User: What chemical problem does this site pose for a binder?

Reply: The target is an archaeal helix-turn-helix transcriptional regulator. The site combines helices rich in charged side chains with strands and a loop bearing hydrophobic groups and exposed backbone. A binder has to cover the greasy parts while finding partners for the polar groups it takes out of water.

User: The target sequence is: MRTVRETQPLDNALMIIGKKFDLQIIDSINKNGDKARFNQIKKDIPSINPRILSMRLKELERNKVIEKHLILGTPVKTEYSLTKKATPLIDIIDKLKNWGKMIG

The starting nanobody is: EVQLVESGGGLVQPGGSLRLSCAASGGSIAYDVIGWFRQAPGKEREFVAAILVSRGETAYADSVKGRFTISADNSKNTAYLQMNSLKPEDTAVYYCAKIENGNPTDWGQGTLVTVSS

In silico complex, binder last:
């Protein structure tokens, strides 16, 4: 008899990165040299509103996909980077981009 | 949105101590940056300290380094500012705020700290 646990890997992935904008946010952080500020990410994803971006960033941090760091300055700012857990997603996103070119 | 309420202000003599509280409701601050600001009469609000609650990273204005300590307690959804070695120059209304993208938002009502000389 099969166990239910063999259907979990895709569900686990979708729970973490399956919301609208999640992959674009990860891609933006990577493209900004693994050091992205809120406004840099927003620029890369013009269709996202700031409230939604803030919400998605908190969820990605909660799920340990990204890290937030405090940057001392005038004013004080925050900066986002990818975690080690998220590193394999870079290649996955690149493959999704290639597929998107084929269908666009 | 998050509602922030400051408390703990009062009158102290120079060299004294106070602990301010910034209690949050309407949302968790666990993944937020919470900042303390102060405004002396006739002056603009100035930054005092900030904490990234999720990681415990802190930042301080030069004028308060070594004297003030910001902290947070996630179980109480509250940030704190421990103020030691108070000087008359620290007299101000102290505000807490959530800092998003470098911009303070969700300001509290303020709590008055008076350091008399």
């Amino acid at each position: 008899m099969r166990t239910v646990r063999e259907t979990q890997p895709l569900d686990n992935a979708l729970m973490i990165i399956g919301k609208k904008f999640d992959l674009q946010i990860i891609d933006s952080i990577n493209k900004n040299g693994d050091k992205a500020r809120f406004n840099q990410i927003k620029k890369d994803i013009p269709s996202i509103n700031p409230r939604i971006l803030s919400m998605r960033l908190k969820e990605l941090e909660r799920n340990k996909v990204i890290e937030k760091h405090l940057i001392l300055g005038t004013p004080v700012k925050t900066e986002y980077s990818l975690t080690k857990k998220a590193t394999p997603l870079i290649d996955i996103i690149d493959k999704l981009k290639n597929w998107g070119k084929m269908i666009g | 949105e998050v509602q922030l309420v400051e408390s703990g202000g009062g009158l102290v003599q120079p060299g004294g101590s106070l602990r301010l509280s910034c209690a949050a409701s309407g949302g968790s601050i666990a993944y937020d940056v919470i900042g303390w600001f102060r405004q002396a009469p006739g002056k603009e609000r100035e930054f005092v300290a900030a904490i990234l609650v999720s990681r415990g990273e802190t930042a301080y204005a030069d004028s308060v380094k070594g004297r003030f300590t910001i902290s947070a307690d996630n179980s109480k959804n509250t940030a704190y500012l421990q103020m030691n070695s108070l000087k008359p120059e620290d007299t101000a209304v102290y505000y807490c705020a959530k800092i998003e993208n470098g911009n303070p938002t969700d300001w509290g009502q303020g709590t008055l700290v008076t350091v008399s000389s």

How do they meet?

Reply: Numbering runs sequentially along each chain, without an antibody scheme. The binder's CDR1 loop faces target Lys58, Glu61 and Arg62, CDR2 follows the target strand from Lys68 to Leu70, and CDR3 reaches target Phe38. All structures and outcomes here are computed predictions, and none has been measured.

User: The first mutant has alanine in place of Leu52 and asparagine in place of Arg55, both in the binder's CDR2. How does it fare?

Reply: It comes out ahead of the start in the prediction and becomes the running best. Leu52 lay against target Lys68 and His69, whereas alanine rests on target Leu70. Asn55 trades arginine's contact with target His69 for a hydrogen bond to the target's Lys68 backbone. Binder Tyr31 and Glu100 also engage target Lys58. Shorter side chains may let the loop settle closer, though neither swap is isolated.

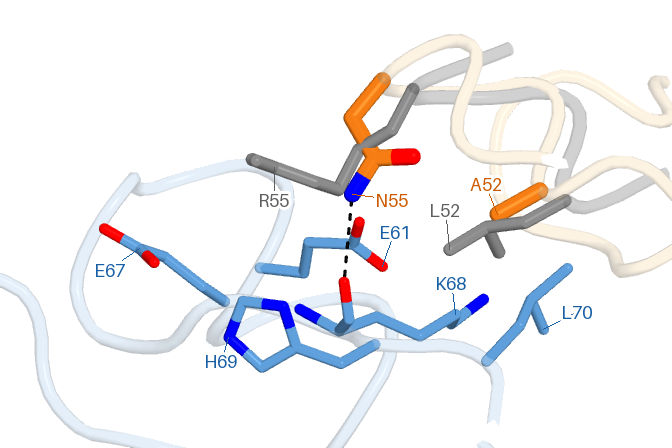
Ala52 and Asn55 near target Lys68, His69 and Leu70, with old side chains gray, new ones orange and target residues blue. Throughout, dashed lines are the polar contacts of just the one model drawn; the text counts only contacts that most of the models share.

User: What about glycine in place of Tyr31, with phenylalanine in place of Ile99?

Reply: That scores below the running best. In CDR1, Tyr31 covered target Lys58, Glu61 and Arg62, while glycine keeps only the backbone hydrogen bond to target Lys68. Binder Glu100 also loses its salt bridge. Phe99, in CDR3, makes fuller contact with target Val76, apparently too little to compensate.

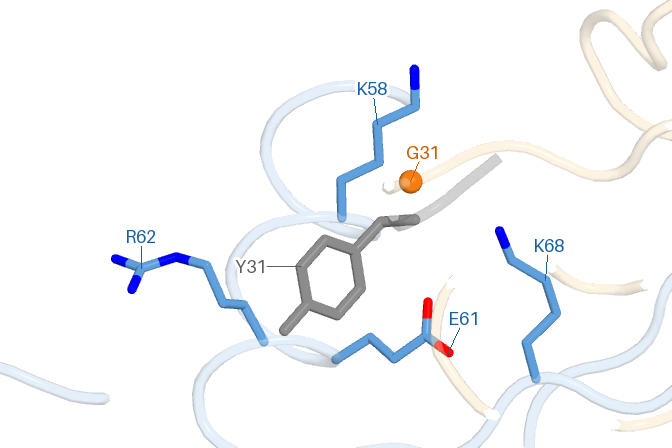
The Gly31 swap beside target Lys58, Glu61 and Arg62.

User: And isoleucine in place of Tyr31, with leucine in place of Glu57?

Reply: This mutant falls far behind in the prediction, with no reliable placement on the target. It gives up the ring and the CDR2 side chain that hydrogen-bonded to target His69 and the Leu70 backbone. Leucine cannot make those bonds, but either swap could be responsible.

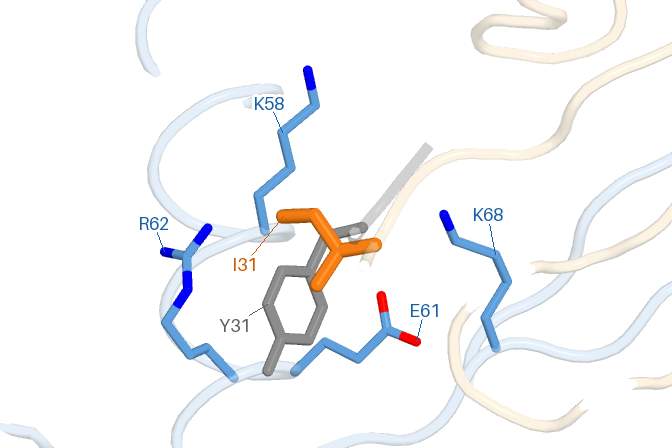
The Ile31 swap with target Lys58, Glu61, Arg62 and Lys68.

User: Valine in place of Tyr31, and leucine in place of Glu100?

Reply: It is expected to be a much weaker binder. Valine touches the same target residues as tyrosine, though with less surface to offer. Leu100 loses the salt bridge to target Lys58 and only grazes target Ser54. Losing that charge pair may contribute.

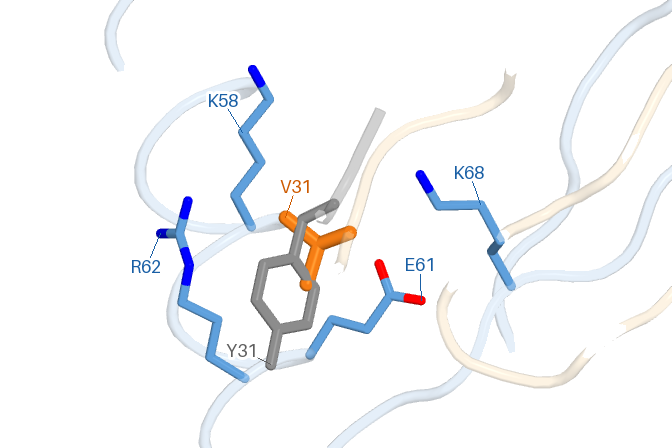
The Val31 swap facing target Lys58, Glu61 and Arg62.

User: Histidine in place of Tyr31, and arginine in place of Asn55?

Reply: The pair scores far below the running best, and the complex is too uncertain to read new contacts from. Tyrosine's larger ring is gone, as is the asparagine that bonded to the target's Lys68 backbone. Their shares of the loss cannot be separated.

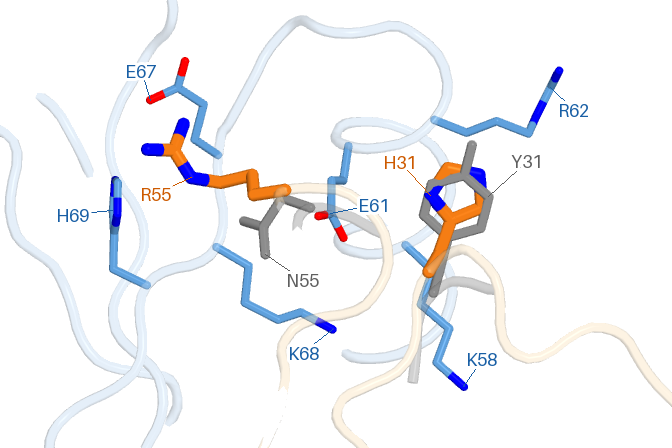
His31 and Arg55 with target Lys58, Glu61, Arg62, Lys68 and His69.

User: Leucine in place of Ala52, and glutamine in place of Glu57?

Reply: The mutant comes out behind in the prediction. Leucine touches target Lys68 as well as Leu70. Glutamine keeps the hydrogen bond to the target's Leu70 backbone but drops the one to His69. Crowding at 52, the missing bond or the lost negative charge could each matter.

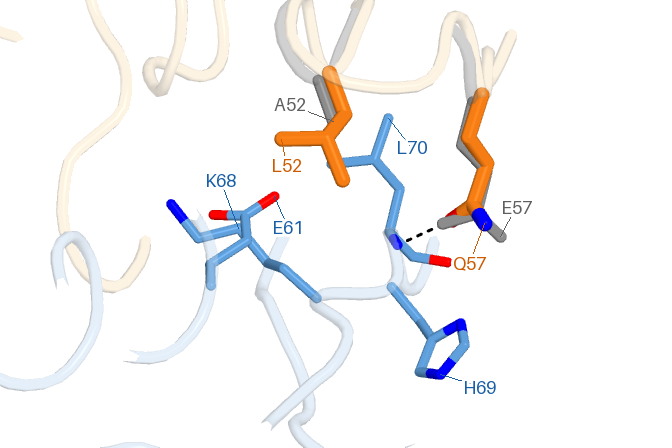
Leu52 and Gln57 along target Lys68, His69 and Leu70.

User: Aspartate in place of Tyr31, with isoleucine in place of Asn101?

Reply: A weaker binder is expected. Aspartate forms a salt bridge with target Arg62 but loses contact with target Glu61, and binder Glu57 no longer bonds to target His69. Ile101 leans on target Phe38, as asparagine did. An exposed charge pair may be poor compensation for a broad ring.

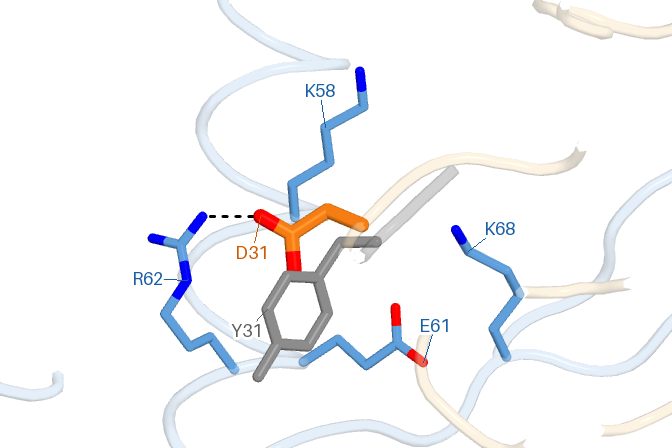
The Asp31 swap near target Lys58, Glu61 and Arg62.

User: What if aspartate in place of Tyr31 comes with leucine in place of Glu100?

Reply: That lands far below the running best, and the prediction finds no convincing way to dock it. Both the ring and Glu100's salt bridge to target Lys58 are removed. Asp31 did better alongside Ile101, which suggests Leu100 is the costlier companion.

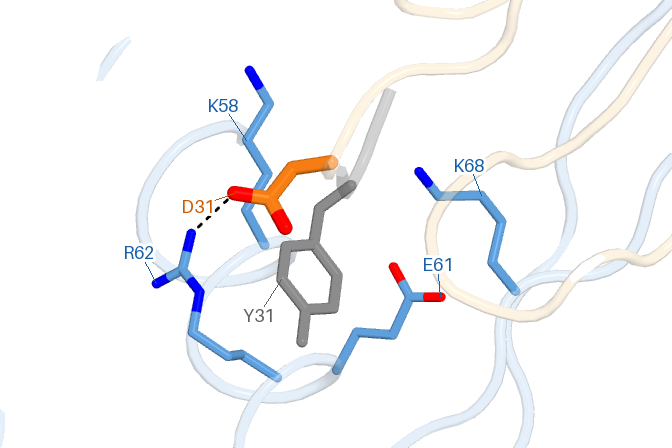
The Asp31 swap with target Lys58, Glu61, Arg62 and Lys68.

User: Histidine in place of Glu57, and tryptophan in place of Asn101?

Reply: It scores below the running best. Histidine keeps the bond to the target's Leu70 backbone but loses target His69, and binder Ala59 comes off target Leu72. Tryptophan reaches target Pro50 as well as Phe38, yet that extra coverage does not seem to offset the CDR2 losses.

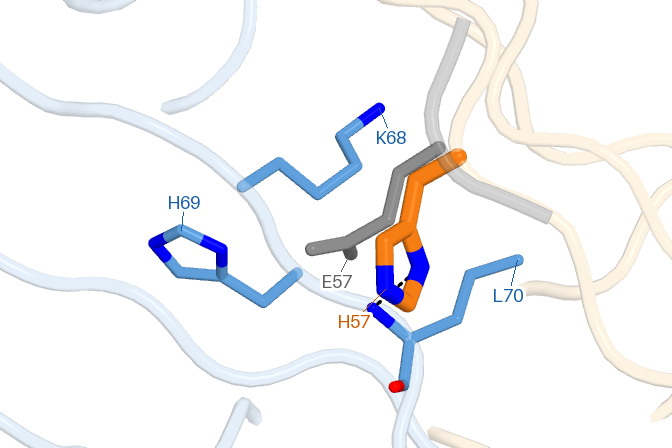
The His57 swap beside target Lys68, His69 and Leu70.

User: Arginine in place of Tyr31, and proline in place of Gly102?

Reply: The prediction puts this mutant far behind. Arginine loses target Glu61 and brings a positive charge near target Arg62, where repulsion is plausible. Proline, which restricts the CDR3 backbone, only brushes target Pro75. Binder Glu57's bond to target His69 also disappears.

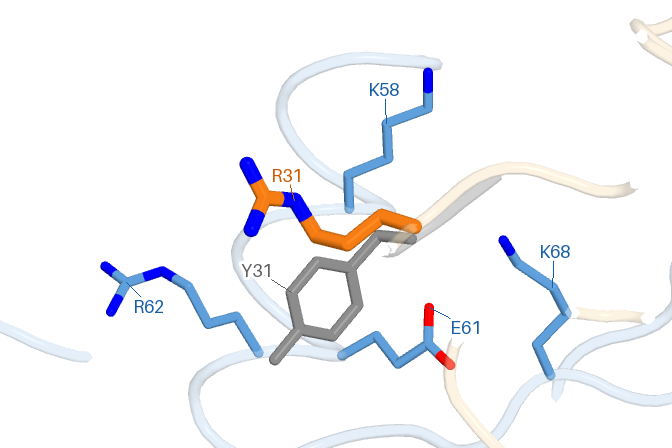
The Arg31 swap facing target Lys58, Glu61 and Arg62.

User: Threonine in place of Ala50, and tyrosine in place of Ala59?

Reply: It is expected to bind much more weakly. In CDR2, Ala50 skimmed target Leu70 and Ala59 rested on target Leu72. Both replacements now touch target Val76, and tyrosine retains Leu72. The contacts do not explain the drop, although added bulk might hinder a close fit.

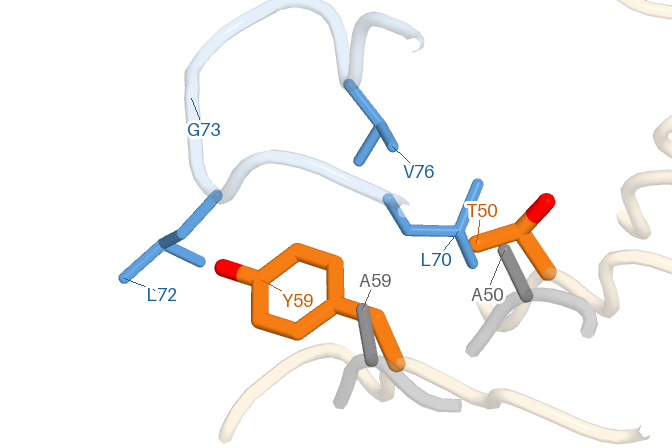
Thr50 and Tyr59 near target Leu70, Leu72 and Val76.

User: Glutamate in place of Asp32, and glycine in place of Asn101?

Reply: This mutant scores above the running best and replaces it, so both swaps carry forward. In CDR1, glutamate keeps the salt bridge to target Lys58 and, being one carbon longer, also lies against that lysine. Glycine gives up firm contact with target Phe38 and sits lightly by it, Asn39 and Thr78. Binder Val33 gains target Lys68. Better reach at 32 or greater freedom at 101 may explain the gain.

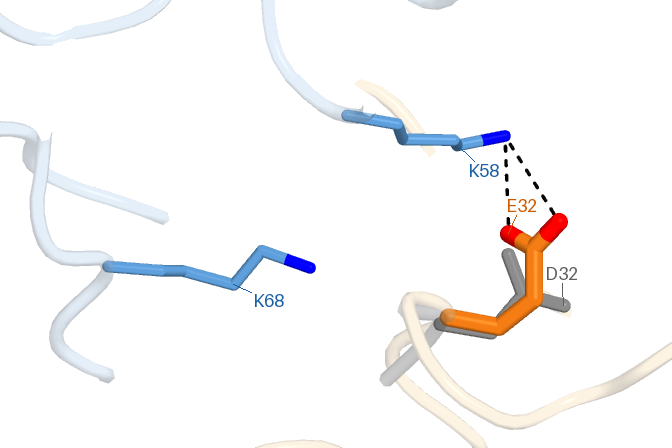
The Glu32 swap with target Lys58 and Lys68.

User: Tryptophan in place of Glu100, and isoleucine in place of Gly102?

Reply: These come out behind in the prediction. Glu100 by now only grazes target Ser54 and Lys58, whereas tryptophan spreads over target Phe38, Pro50, Arg51 and Ser54. Position 102 shifts from light contact with target Pro75, Val76 and Lys77 to light contact with Asn39. The contacts leave the loss unexplained, though two bulky residues could strain CDR3.

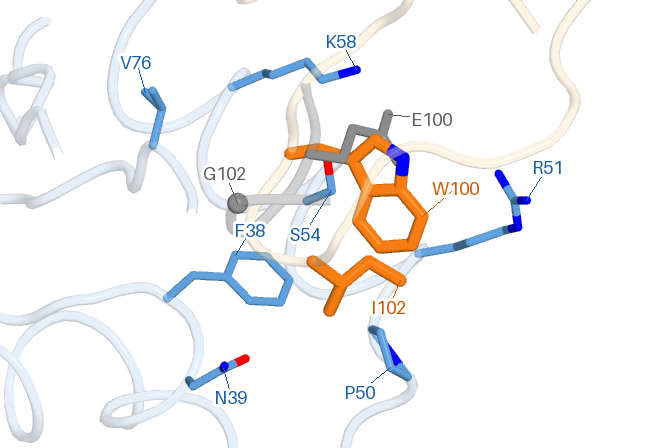
Trp100 and Ile102 near target Phe38, Asn39, Pro50, Arg51 and Ser54.

User: Tryptophan in place of Val33, and lysine in place of the binder's Ser54?

Reply: The mutant scores far below the running best, with no trustworthy bound arrangement. Val33 fitted against target Lys68 and Leu70, and the serine hydrogen-bonded to target Glu61. Lysine could in principle pair with that glutamate, but both replacements may be too large here.

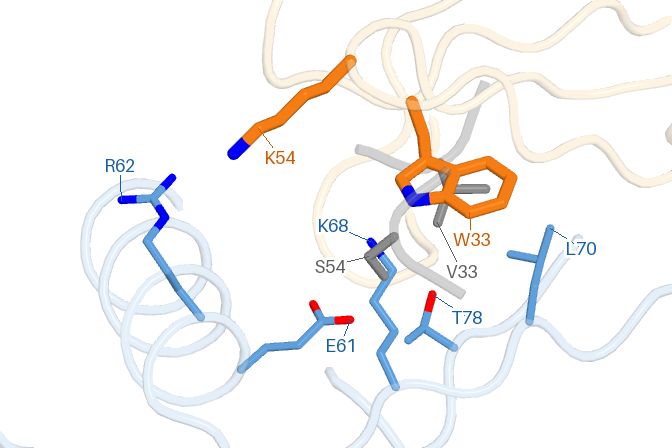
Trp33 and Lys54 with target Glu61, Lys68 and Leu70.

User: Glutamate in place of Gly102, and lysine in place of Asn103?

Reply: This is expected to be a stronger binder, and it becomes the running best. Where glycine made only glancing contacts, Glu102 hydrogen-bonds to target Asn39 and lies against target Pro75 and Lys77. Binder Gly101 gains a backbone-to-backbone hydrogen bond with target Thr78. Position 103 has no lasting target contact before or after, so glutamate is the likelier contributor, though it is not tested alone.

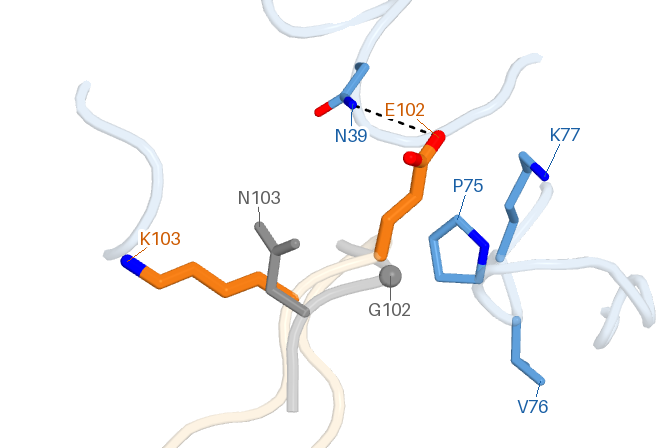
Glu102 and Lys103 with target Asn39, Pro75 and Lys77.

User: Leucine in place of Ala52, and asparagine in place of Gly101?

Reply: Restoring these starting residues scores below the running best. Leucine adds target Lys68, but binder Tyr31 and Val33 lose their contacts with it. Asparagine returns to target Phe38 as the backbone bond to target Thr78 vanishes. Binder Glu102 trades target Asn39 for a salt bridge with Arg37. The larger side chains may displace their neighbors.

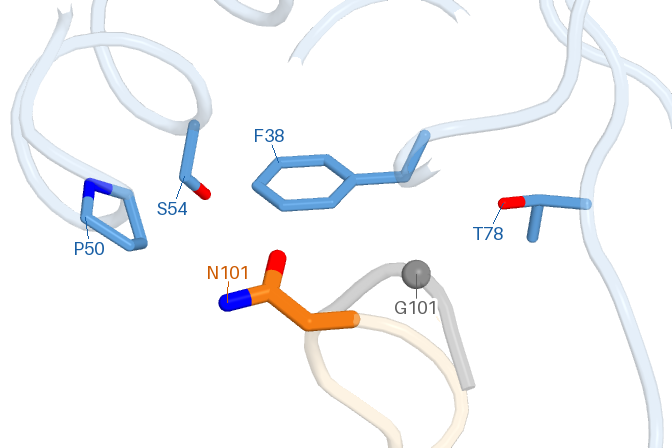
The Asn101 swap near target Phe38 and Thr78.

User: Lysine in place of Gly101, and tyrosine in place of Glu102?

Reply: The pair comes out far behind in the prediction. Lysine lies on target Phe38 without the backbone bond to Thr78. Tyrosine touches target Asn39 but loses the hydrogen bond, along with Pro75 and Lys77. Binder Glu32 also fits less closely against target Lys58. CDR3 seems to lose its anchoring.

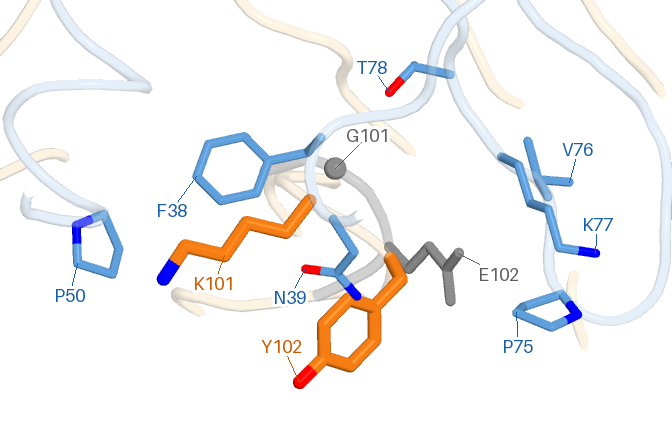
Lys101 and Tyr102 with target Phe38, Asn39, Pro75, Lys77 and Thr78.

User: Arginine in place of Tyr31, and tyrosine in place of Asn55?

Reply: A much weaker binder is predicted. Tyr55 keeps the bond to the target's Lys68 backbone, adds bonds to target Glu61 and the Ile66 backbone, and touches Glu67. However, Arg31 again crowds a like charge against target Arg62, and binder Glu32 loosens against target Lys58. Both Arg31 mutants fare badly, so Tyr55 may not be to blame.

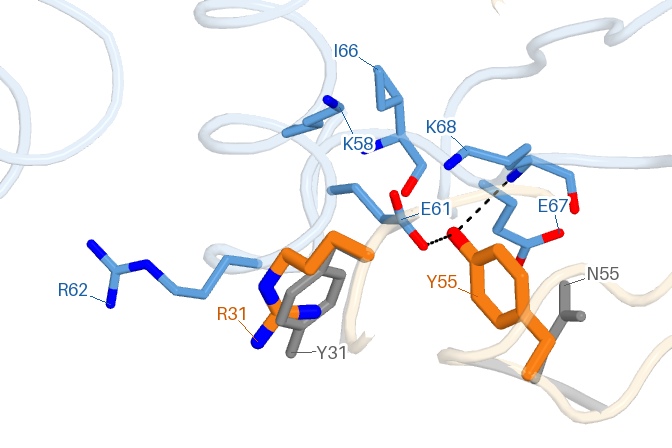
Arg31 and Tyr55 with target Lys58, Glu61, Arg62, Ile66, Glu67 and Lys68.

User: Which design is best overall?

Reply: The one carrying Glu32, Ala52, Asn55, Gly101, Glu102 and Lys103. It scores far above the start, and its interface is predicted with confidence.

Its sequence is: EVQLVESGGGLVQPGGSLRLSCAASGGSIAYEVIGWFRQAPGKEREFVAAIAVSNGETAYADSVKGRFTISADNSKNTAYLQMNSLKPEDTAVYYCAKIEGEKPTDWGQGTLVTVSS

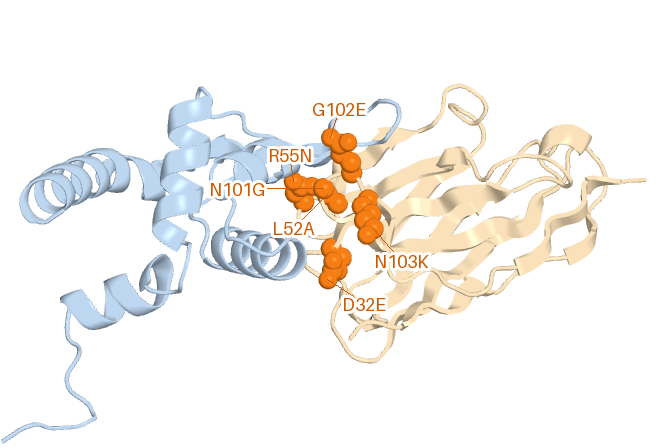
The final complex, with the target pale blue, the binder pale orange and changed side chains as orange spheres.

User: What does this target want from a binder?

Reply: Every swap came paired, so individual preferences are inferences. Against the target's Lys58, Glu61 and Arg62, the predictions favor a broad tyrosine ring at binder position 31, glutamate at 32 to pair with the lysine, and serine at 54 to bond with the glutamate.

Along the target's Lys68 to Leu72, they favor compact hydrophobic residues: valine at 33 and alanine at 50, 52 and 59. Asn55 and Glu57 supply hydrogen bonds to the target backbone, while framework Phe47 covers target Leu72 and Val76. In CDR3, they favor glycine at 101, whose backbone meets target Thr78, and glutamate at 102, reaching target Asn39, Pro75 and Lys77.

The predictions argue against replacing Tyr31, placing positive charge beside target Arg62, putting hydrophobic residues at 100, or enlarging the small interface residues simply to touch more of the target.